# Reviewing a minibinder against an ImmA/IrrE family metallo-endopeptidase

Target, a Bacteroidales ImmA/IrrE family metallo-endopeptidase, possibly a single domain: MFTRRTATKIKNGRVSNKNRNIETSNYWNTSQDEIQIDIENPGKGYKHFLKKRDIKQFLEILPNREEIDVMFDAVLLASGDYYTDGWYQNGVIAICAWEKEMRKEYSLGYFKAHKSIFDRLGVKSQVKKDYVICDFTENQIKAYLLLHIFLHELGHHHDRINTKSRRIARGENYAESYAFKYEEIIWNKYFEYFSF

Starting minibinder, 81 residues: GERSEETEERIEQIEETLEQLEEIADELMDALGELAEKRFDDPEAFFAPMSPEEAAVFAALIPVVKRMKVLRAELMALRSQ

Predicted complex (target, then binder):
Amino acid sequence: MFTRRTATKIKNGRVSNKNRNIETSNYWNTSQDEIQIDIENPGKGYKHFLKKRDIKQFLEILPNREEIDVMFDAVLLASGDYYTDGWYQNGVIAICAWEKEMRKEYSLGYFKAHKSIFDRLGVKSQVKKDYVICDFTENQIKAYLLLHIFLHELGHHHDRINTKSRRIARGENYAESYAFKYEEIIWNKYFEYFSF
Amino acid sequence: GERSEETEERIEQIEETLEQLEEIADELMDALGELAEKRFDDPEAFFAPMSPEEAAVFAALIPVVKRMKVLRAELMALRSQ
């Protein structure tokens, strides 16, 4: 079983993995016919571009909901963090608030690995010697957070529900593969559902 | 607030039961791993429908998870006293 939260981004060439323990929330306290959706204060300099309605709508377009819903307890719109866009822990998917400036700096490696989705979304990028500056619109932020970050954390959940009891979860490569495959499959449905 | 001896005993009972349920859930997830390895490990198969055997494992897992959630809710309420 996983207890680690992961999402990786780089700013100014630094990599960080954030492991965050959420103590005591109502996520684990409910008799669950529904996944709970909670919101943290975004923090100074950050904003929640996603709303609860956006999460509900996104969950409606996910295939294989019966499998995913097993042990999936909550989505958290979490406080912003410079290094982390989201994390996963024990059935909770967290999506962090985004910087108000709507600008991100990525390592060359991270940008190269995600260039396909950035290009497909139309994200404006400025490649520098050691990093890349990306300027997002609000709609691009929402799409990236749902089509890549959320699906990455959902990949950790998918990994968890079938990880054998004495084995280590497959980890970040699995979650990224899951995200890229899933976004490929639901891309058109997303944009039909989230009319911009 | 201050907790009674009966409350502390119930907390301990719930904690022991949750440990047992977590072990059962782990065994069911191990069984799923044996049955669904290709479907879970192959991105091209992520959307394939569950086999009847896989569906049976998920069906067995549901009441275990629901009972764990009920007990966790009671535990949180008792610890808040």
């Amino acid at each position: 079983m996983f207890t680690r939260r992961t999402a990786t981004k780089i700013k100014n060439g630094r990599v960080s993995n954030k492991n965050r323990n959420i103590e005591t929330s109502n996520y684990w306290n409910t008799s669950q016919d529904e996944i709970q959706i909670d919101i943290e204060n975004p923090g100074k300099g950050y904003k929640h571009f996603l709303k609860k309605r956006d999460i509900k709508q996104f969950l409606e377009i996910l295939p294989n909901r019966e499998e995913i819903d097993v042990m999936f307890d909550a989505v958290l719109l979490a406080s912003g963090d410079y290094y982390t866009d989201g994390w996963y822990q024990n059935g909770v998917i967290a999506i962090c608030a985004w910087e108000k400036e709507m600008r991100k700096e990525y390592s060359l490696g991270y940008f190269k690995a995600h260039k396909s989705i950035f290009d497909r979304l139309g994200v404006k990028s400025q490649v520098k010697k050691d990093y890349v500056i990306c300027d997002f619109t609000e709609n691009q932020i929402k799409a990236y957070l749902l089509l890549h970050i959320f699906l990455h954390e959902l990949g950790h959940h998918h990994d968890r529900i079938n990880t054998k009891s004495r084995r280590i979860a497959r980890g970040e490569n699995y979650a990224e593969s899951y995200a890229f495959k899933y976004e490929e499959i639901i891309w058109n449905k997303y944009f039909e559902y989230f009319s911009f | 607030g201050e907790r009674s001896e009966e409350t502390e005993e119930r907390i301990e009972q719930i904690e022991e039961t949750l440990e047992q349920l977590e072990e059962i859930a782990d065994e069911l997830m191990d069984a799923l791993g044996e049955l669904a390895e290709k479907r879970f490990d192959d991105p091209e198969a992520f959307f394939a429908p569950m086999s009847p055997e896989e569906a049976a494992v998920f069906a067995a897992l549901i009441p275990v998870v629901k009972r764990m959630k009920v007990l966790r809710a009671e535990l949180m309420a008792l610890r808040s006293q």

The target site combines loops (Y27 to Q32, V70 to D73, T163 to R166) with helical surface around E67, I161 and Y174 to I185. The binder meets it with three helices and a connecting loop. All structures and binding effects here are computed estimates, untested by experiment.

Each round makes substitutions in the template, the best design so far. Below, target residues are labeled as such; all others are the binder's.

## Round 1: F40L/F46L/F47A/M76F

Against the template, F40L/F46L/F47A/M76F likely ties on binding and is not kept. The smaller side chains still reach the target's aromatic patch: L40 meets target Y174, L46 target Y178 and A47 target Y182. On helix 3, F76 adds target E23, T24 and S25 to methionine's contact with target N29, while D41 loses its salt bridge to target R170. Gains and losses may cancel.

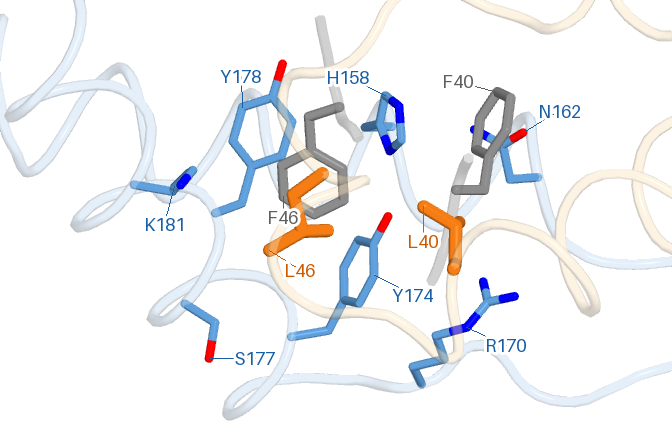
F46L and F40L near target H158, Y174 and Y178, with old side chains gray, new ones orange and target residues blue. Dashes in these pictures mark polar contacts in a single prediction; some don't hold up in repeat predictions, and the text doesn't count them.

## Round 2: E34G/P43K/F58L/V65I

E34G/P43K/F58L/V65I is predicted to bind more loosely than the template. It removes the E34 salt bridge to target K164, puts a lysine near target K181, and reshapes the helix 3 side chains covering target V70 and M71. The variant cannot be placed reliably, and no single substitution can be blamed.

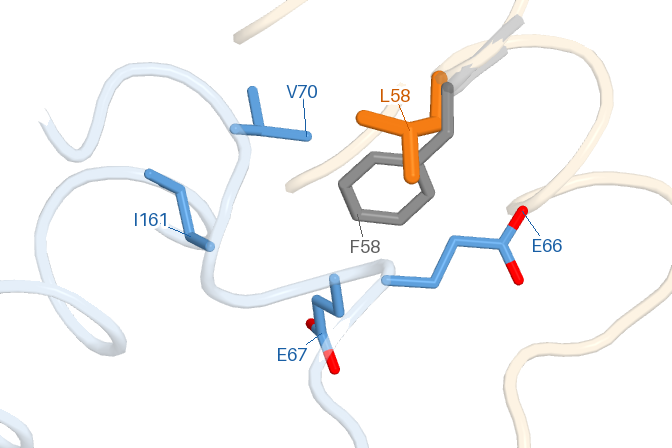
F58L beside target E67, V70 and I161.

## Round 3: P43V

Here P43V lowers predicted binding and leaves the pose uncertain. P43 only grazes target K181, so contacts do not explain the loss. Proline's restricted backbone may help set the start of helix 2.

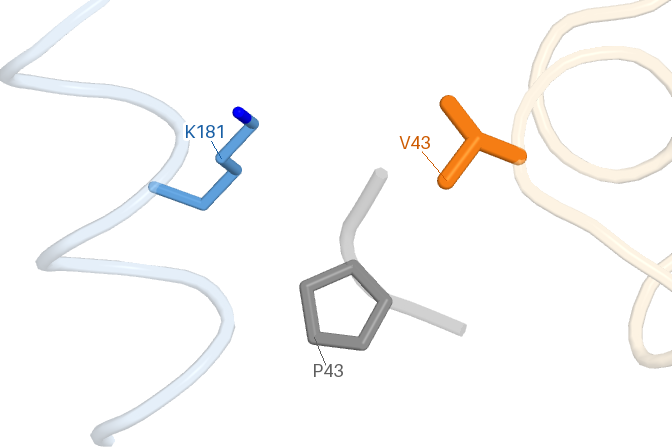
P43V laid onto the earlier pose, near target K181.

## Round 4: F40N/A73S

The F40N/A73S variant shows reduced binding in the model, with no dependable pose. In the template, loop residue F40 lies against target H158, I161 and N162, and A73 against target N29. Both replacements are more polar, and asparagine plausibly covers the first patch poorly, but neither is tested alone.

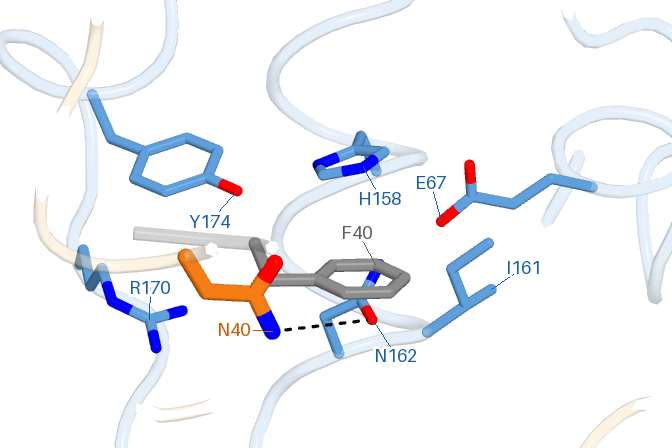
F40N among target H158, I161, N162 and Y174.

## Round 5: E34K/F40L/F46L/F47A

Against the template, E34K/F40L/F46L/F47A is expected to lose on binding, and its placement is unresolved. It differs from the tied variant of round 1 by adding E34K and omitting M76F. Lysine may repel target K164, formerly a salt-bridge partner, or the trimmed aromatics may need F76 to compensate.

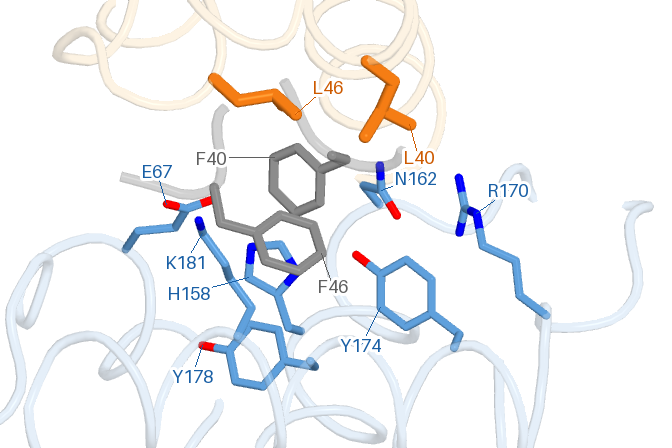
F40L and F46L laid onto the earlier pose, near target H158, Y174 and Y178.

## Round 6: F46L/F58L

F46L/F58L is probably looser than the template, and the model finds no settled pose. F46 on helix 2 rests against target H158, Y174 and Y178, and F58 on helix 3 against target E67, V70 and I161. Shrinking both rings at once may sacrifice too much packing.

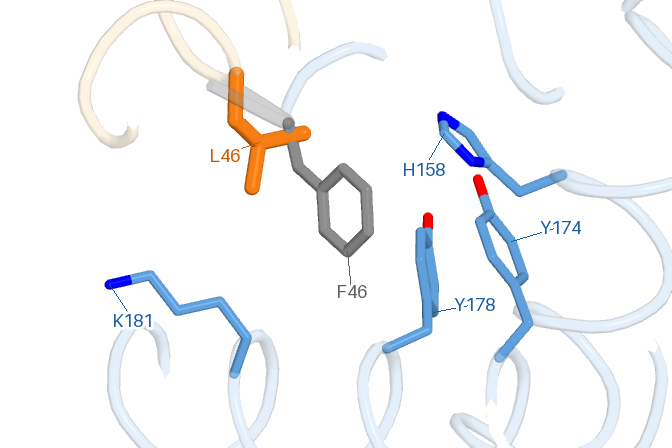
F46L laid onto the earlier pose, beside target H158, Y174 and Y178.

## Round 7: M29Q

Here M29Q raises predicted binding and becomes the template. On helix 1, methionine lies against target M71 and I161; glutamine instead hydrogen-bonds to the backbone of target R160 and T163 and touches target S165. Its amide probably satisfies exposed backbone groups as methionine cannot. The gain comes despite losing the R39 salt bridge to target E67 and the F40 backbone hydrogen bond to target Y174.

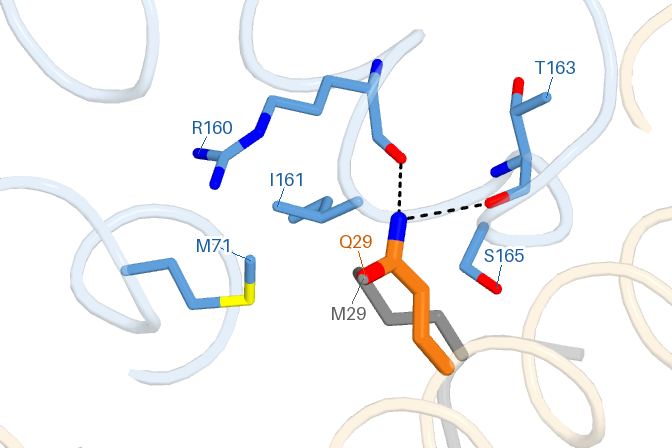
M29Q with target M71, R160, I161, T163 and S165.

## Round 8: F40L/L61E

The F40L/L61E variant shows sharply reduced predicted binding and no trustworthy pose. F40L trims the ring that meets target H158, N162 and Y174, while L61E puts a charge where leucine covers target V70. Since F40L appears in an earlier tie, burying glutamate is the likelier problem, though it is not isolated.

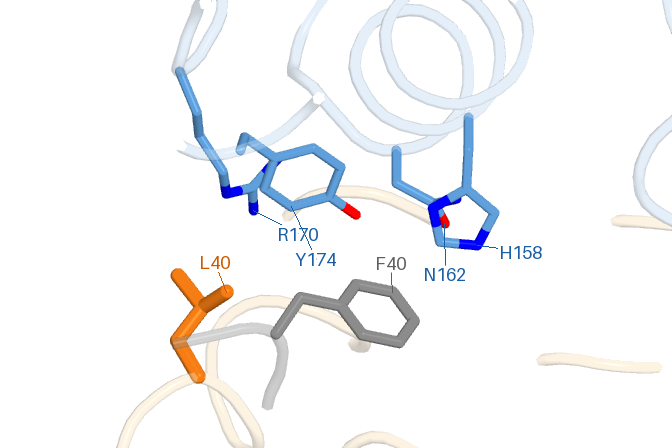
F40L laid onto the earlier pose, near target H158, N162 and Y174.

## Round 9: A25Q/M76F

Against the template, A25Q/M76F is predicted to win on binding, and both substitutions carry forward. F76 keeps methionine's contact with target N29 and adds target T24 and S25. Q25 on helix 1 brushes target M71, where alanine had no steady partner, while Q29 lets go of target T163 and S165. The ring's broader coverage may explain the gain, but Q25 could contribute.

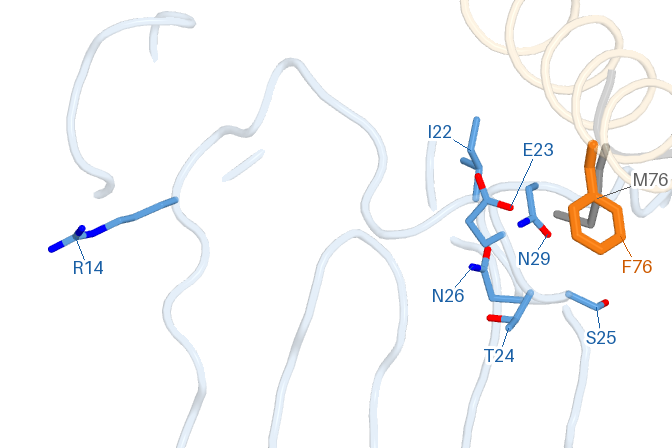
M76F beside target T24, S25 and N29.

## Round 10: P43V/K69R

P43V/K69R is modeled as far looser than the template. On helix 3, arginine keeps lysine's salt bridge to target D73 but loses its hydrogen bond to target Q32. V43 gives up a light contact with target K181. P43V is already unfavorable alone, so arginine's share of the loss is unclear.

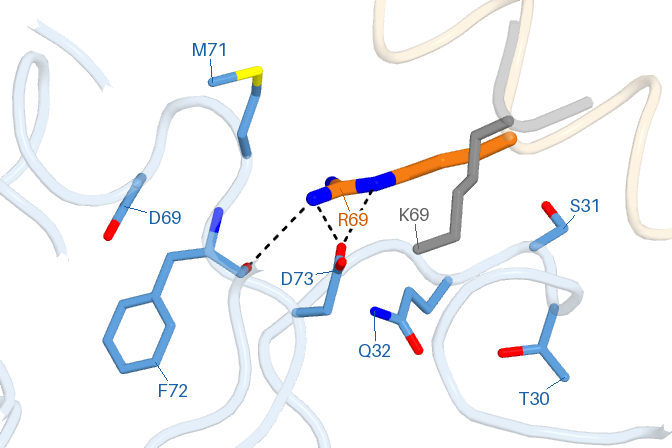
K69R near target Q32 and D73.

## Round 11: K69H

Here K69H greatly lowers predicted binding, leaving no reliable pose. Histidine is shorter than lysine and mostly neutral, so it probably cannot bridge target D73 and Q32. Together with arginine's lost hydrogen bond, this suggests that both charge and geometry matter.

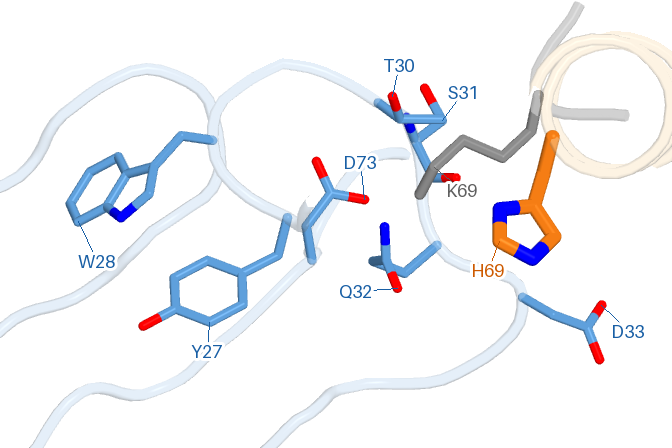
K69H near target S31, Q32 and D73.

## Round 12: L32G/F58Y/A73R/F76L

The L32G/F58Y/A73R/F76L variant shows much weaker computed binding and cannot be positioned with confidence. Glycine may destabilize helix 1 near target I161, and tyrosine adds a hydroxyl to the ring beside target V70. Arginine may crowd target T30 and S31, where alanine fits, and leucine offers target T24 and S25 less surface. These effects cannot be separated.

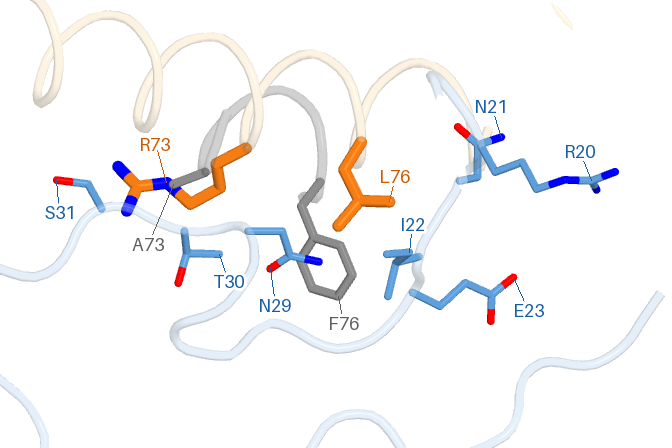
F76L and A73R near target E23, N29, T30 and S31.

## Round 13: A36N/F46L

Against the template, A36N/F46L is expected to win on binding, and the pair is kept. N36 on helix 1 retains alanine's contact with target N162 and adds a hydrogen bond to target Y174. L46 holds only target Y178, giving up target Y174, S177 and K181. Elsewhere, R39 regains its salt bridge to target E67 and E44 loses its own to target K181. The new polar contacts may outweigh the lost packing.

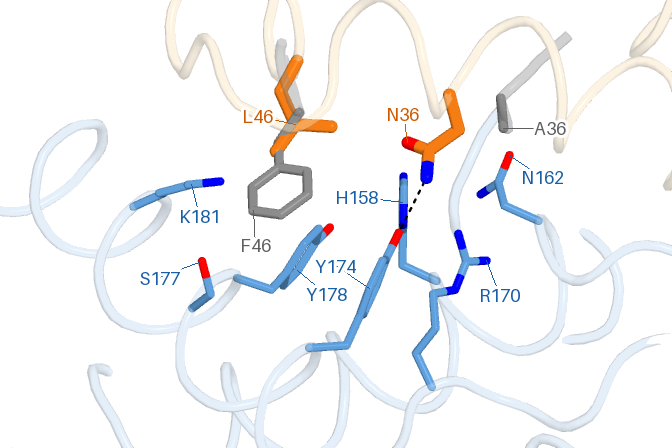
F46L and A36N with target N162, Y174 and Y178.

## Round 14: T17E/E37K/F58H/I62V

T17E/E37K/F58H/I62V is predicted to be tighter than the template and replaces it. H58 loses phenylalanine's contact with target I161, but stays against target E67 and V70 and hydrogen-bonds to the backbone of target E66 and E67. K37 forfeits a salt bridge to target K164, position 17 still has no steady partner, and position 62 still only skims target V70. A ring that also hydrogen-bonds is the most plausible source of the gain, although no variant isolates it.

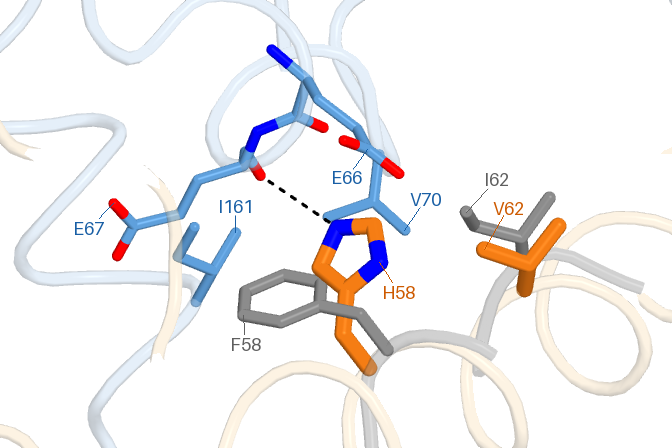
F58H and I62V beside target E66, E67, V70 and I161.

## Round 15: P43V/A48E

Here P43V/A48E lowers predicted binding, so the template stands. P43 now sits against target K181 and I185, whereas valine reaches only the former. M50 also loses target E66. Loop position 48 makes no steady contact in either form, so the missing proline is the likelier cause, consistent with round 3.

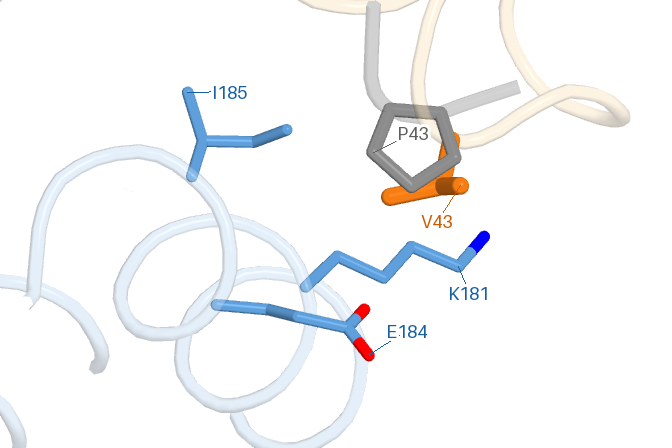
P43V near target K181, E184 and I185.

## The resulting design

The best design comes from round 14. It carries T17E/A25Q/M29Q/A36N/E37K/F46L/F58H/I62V/M76F and is predicted to bind far better than the start, with a confidently modeled interface.

Final sequence: GERSEETEERIEQIEEELEQLEEIQDELQDALGELNKKRFDDPEALFAPMSPEEAAVHAALVPVVKRMKVLRAELFALRSQ

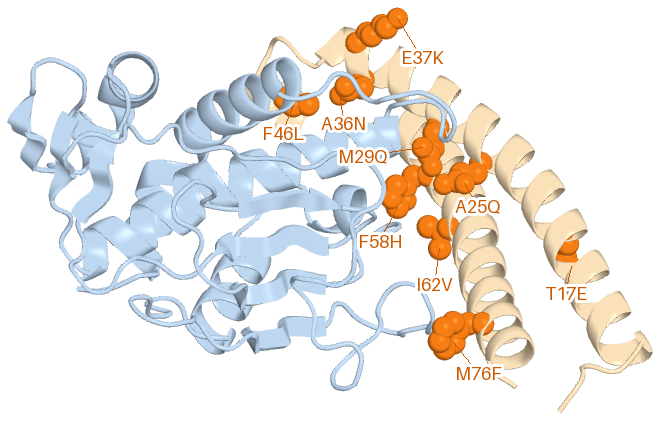
The final complex, with the target pale blue, the binder pale orange and side chains that differ from the start as orange spheres.

## What this target wants

The predictions favor side chains that both pack and hydrogen-bond. The clearest case is glutamine at 29, facing the backbone of target R160 and T163. Asparagine at 36, against target Y174, and histidine at 58, against target E66 and E67, fit the same pattern. Those two succeed in combination with other substitutions, as does phenylalanine at 76 near target N29.

They also favor lysine at 69, between target Q32 and D73, and proline at 43, by target K181 and I185. Nonpolar contacts complete the interface: F40, L46 and F47 cover the target helix from Y174 to I185, while L61 and V65 cover target V70 and M71.

The clearest substitutions to avoid are K69H and P43V, each predicted to weaken binding alone. Evidence from combinations also argues, less firmly, against a charge at 61, asparagine at 40, leucine at 58, a bulky residue at 73, glycine in helix 1 and replacing E34.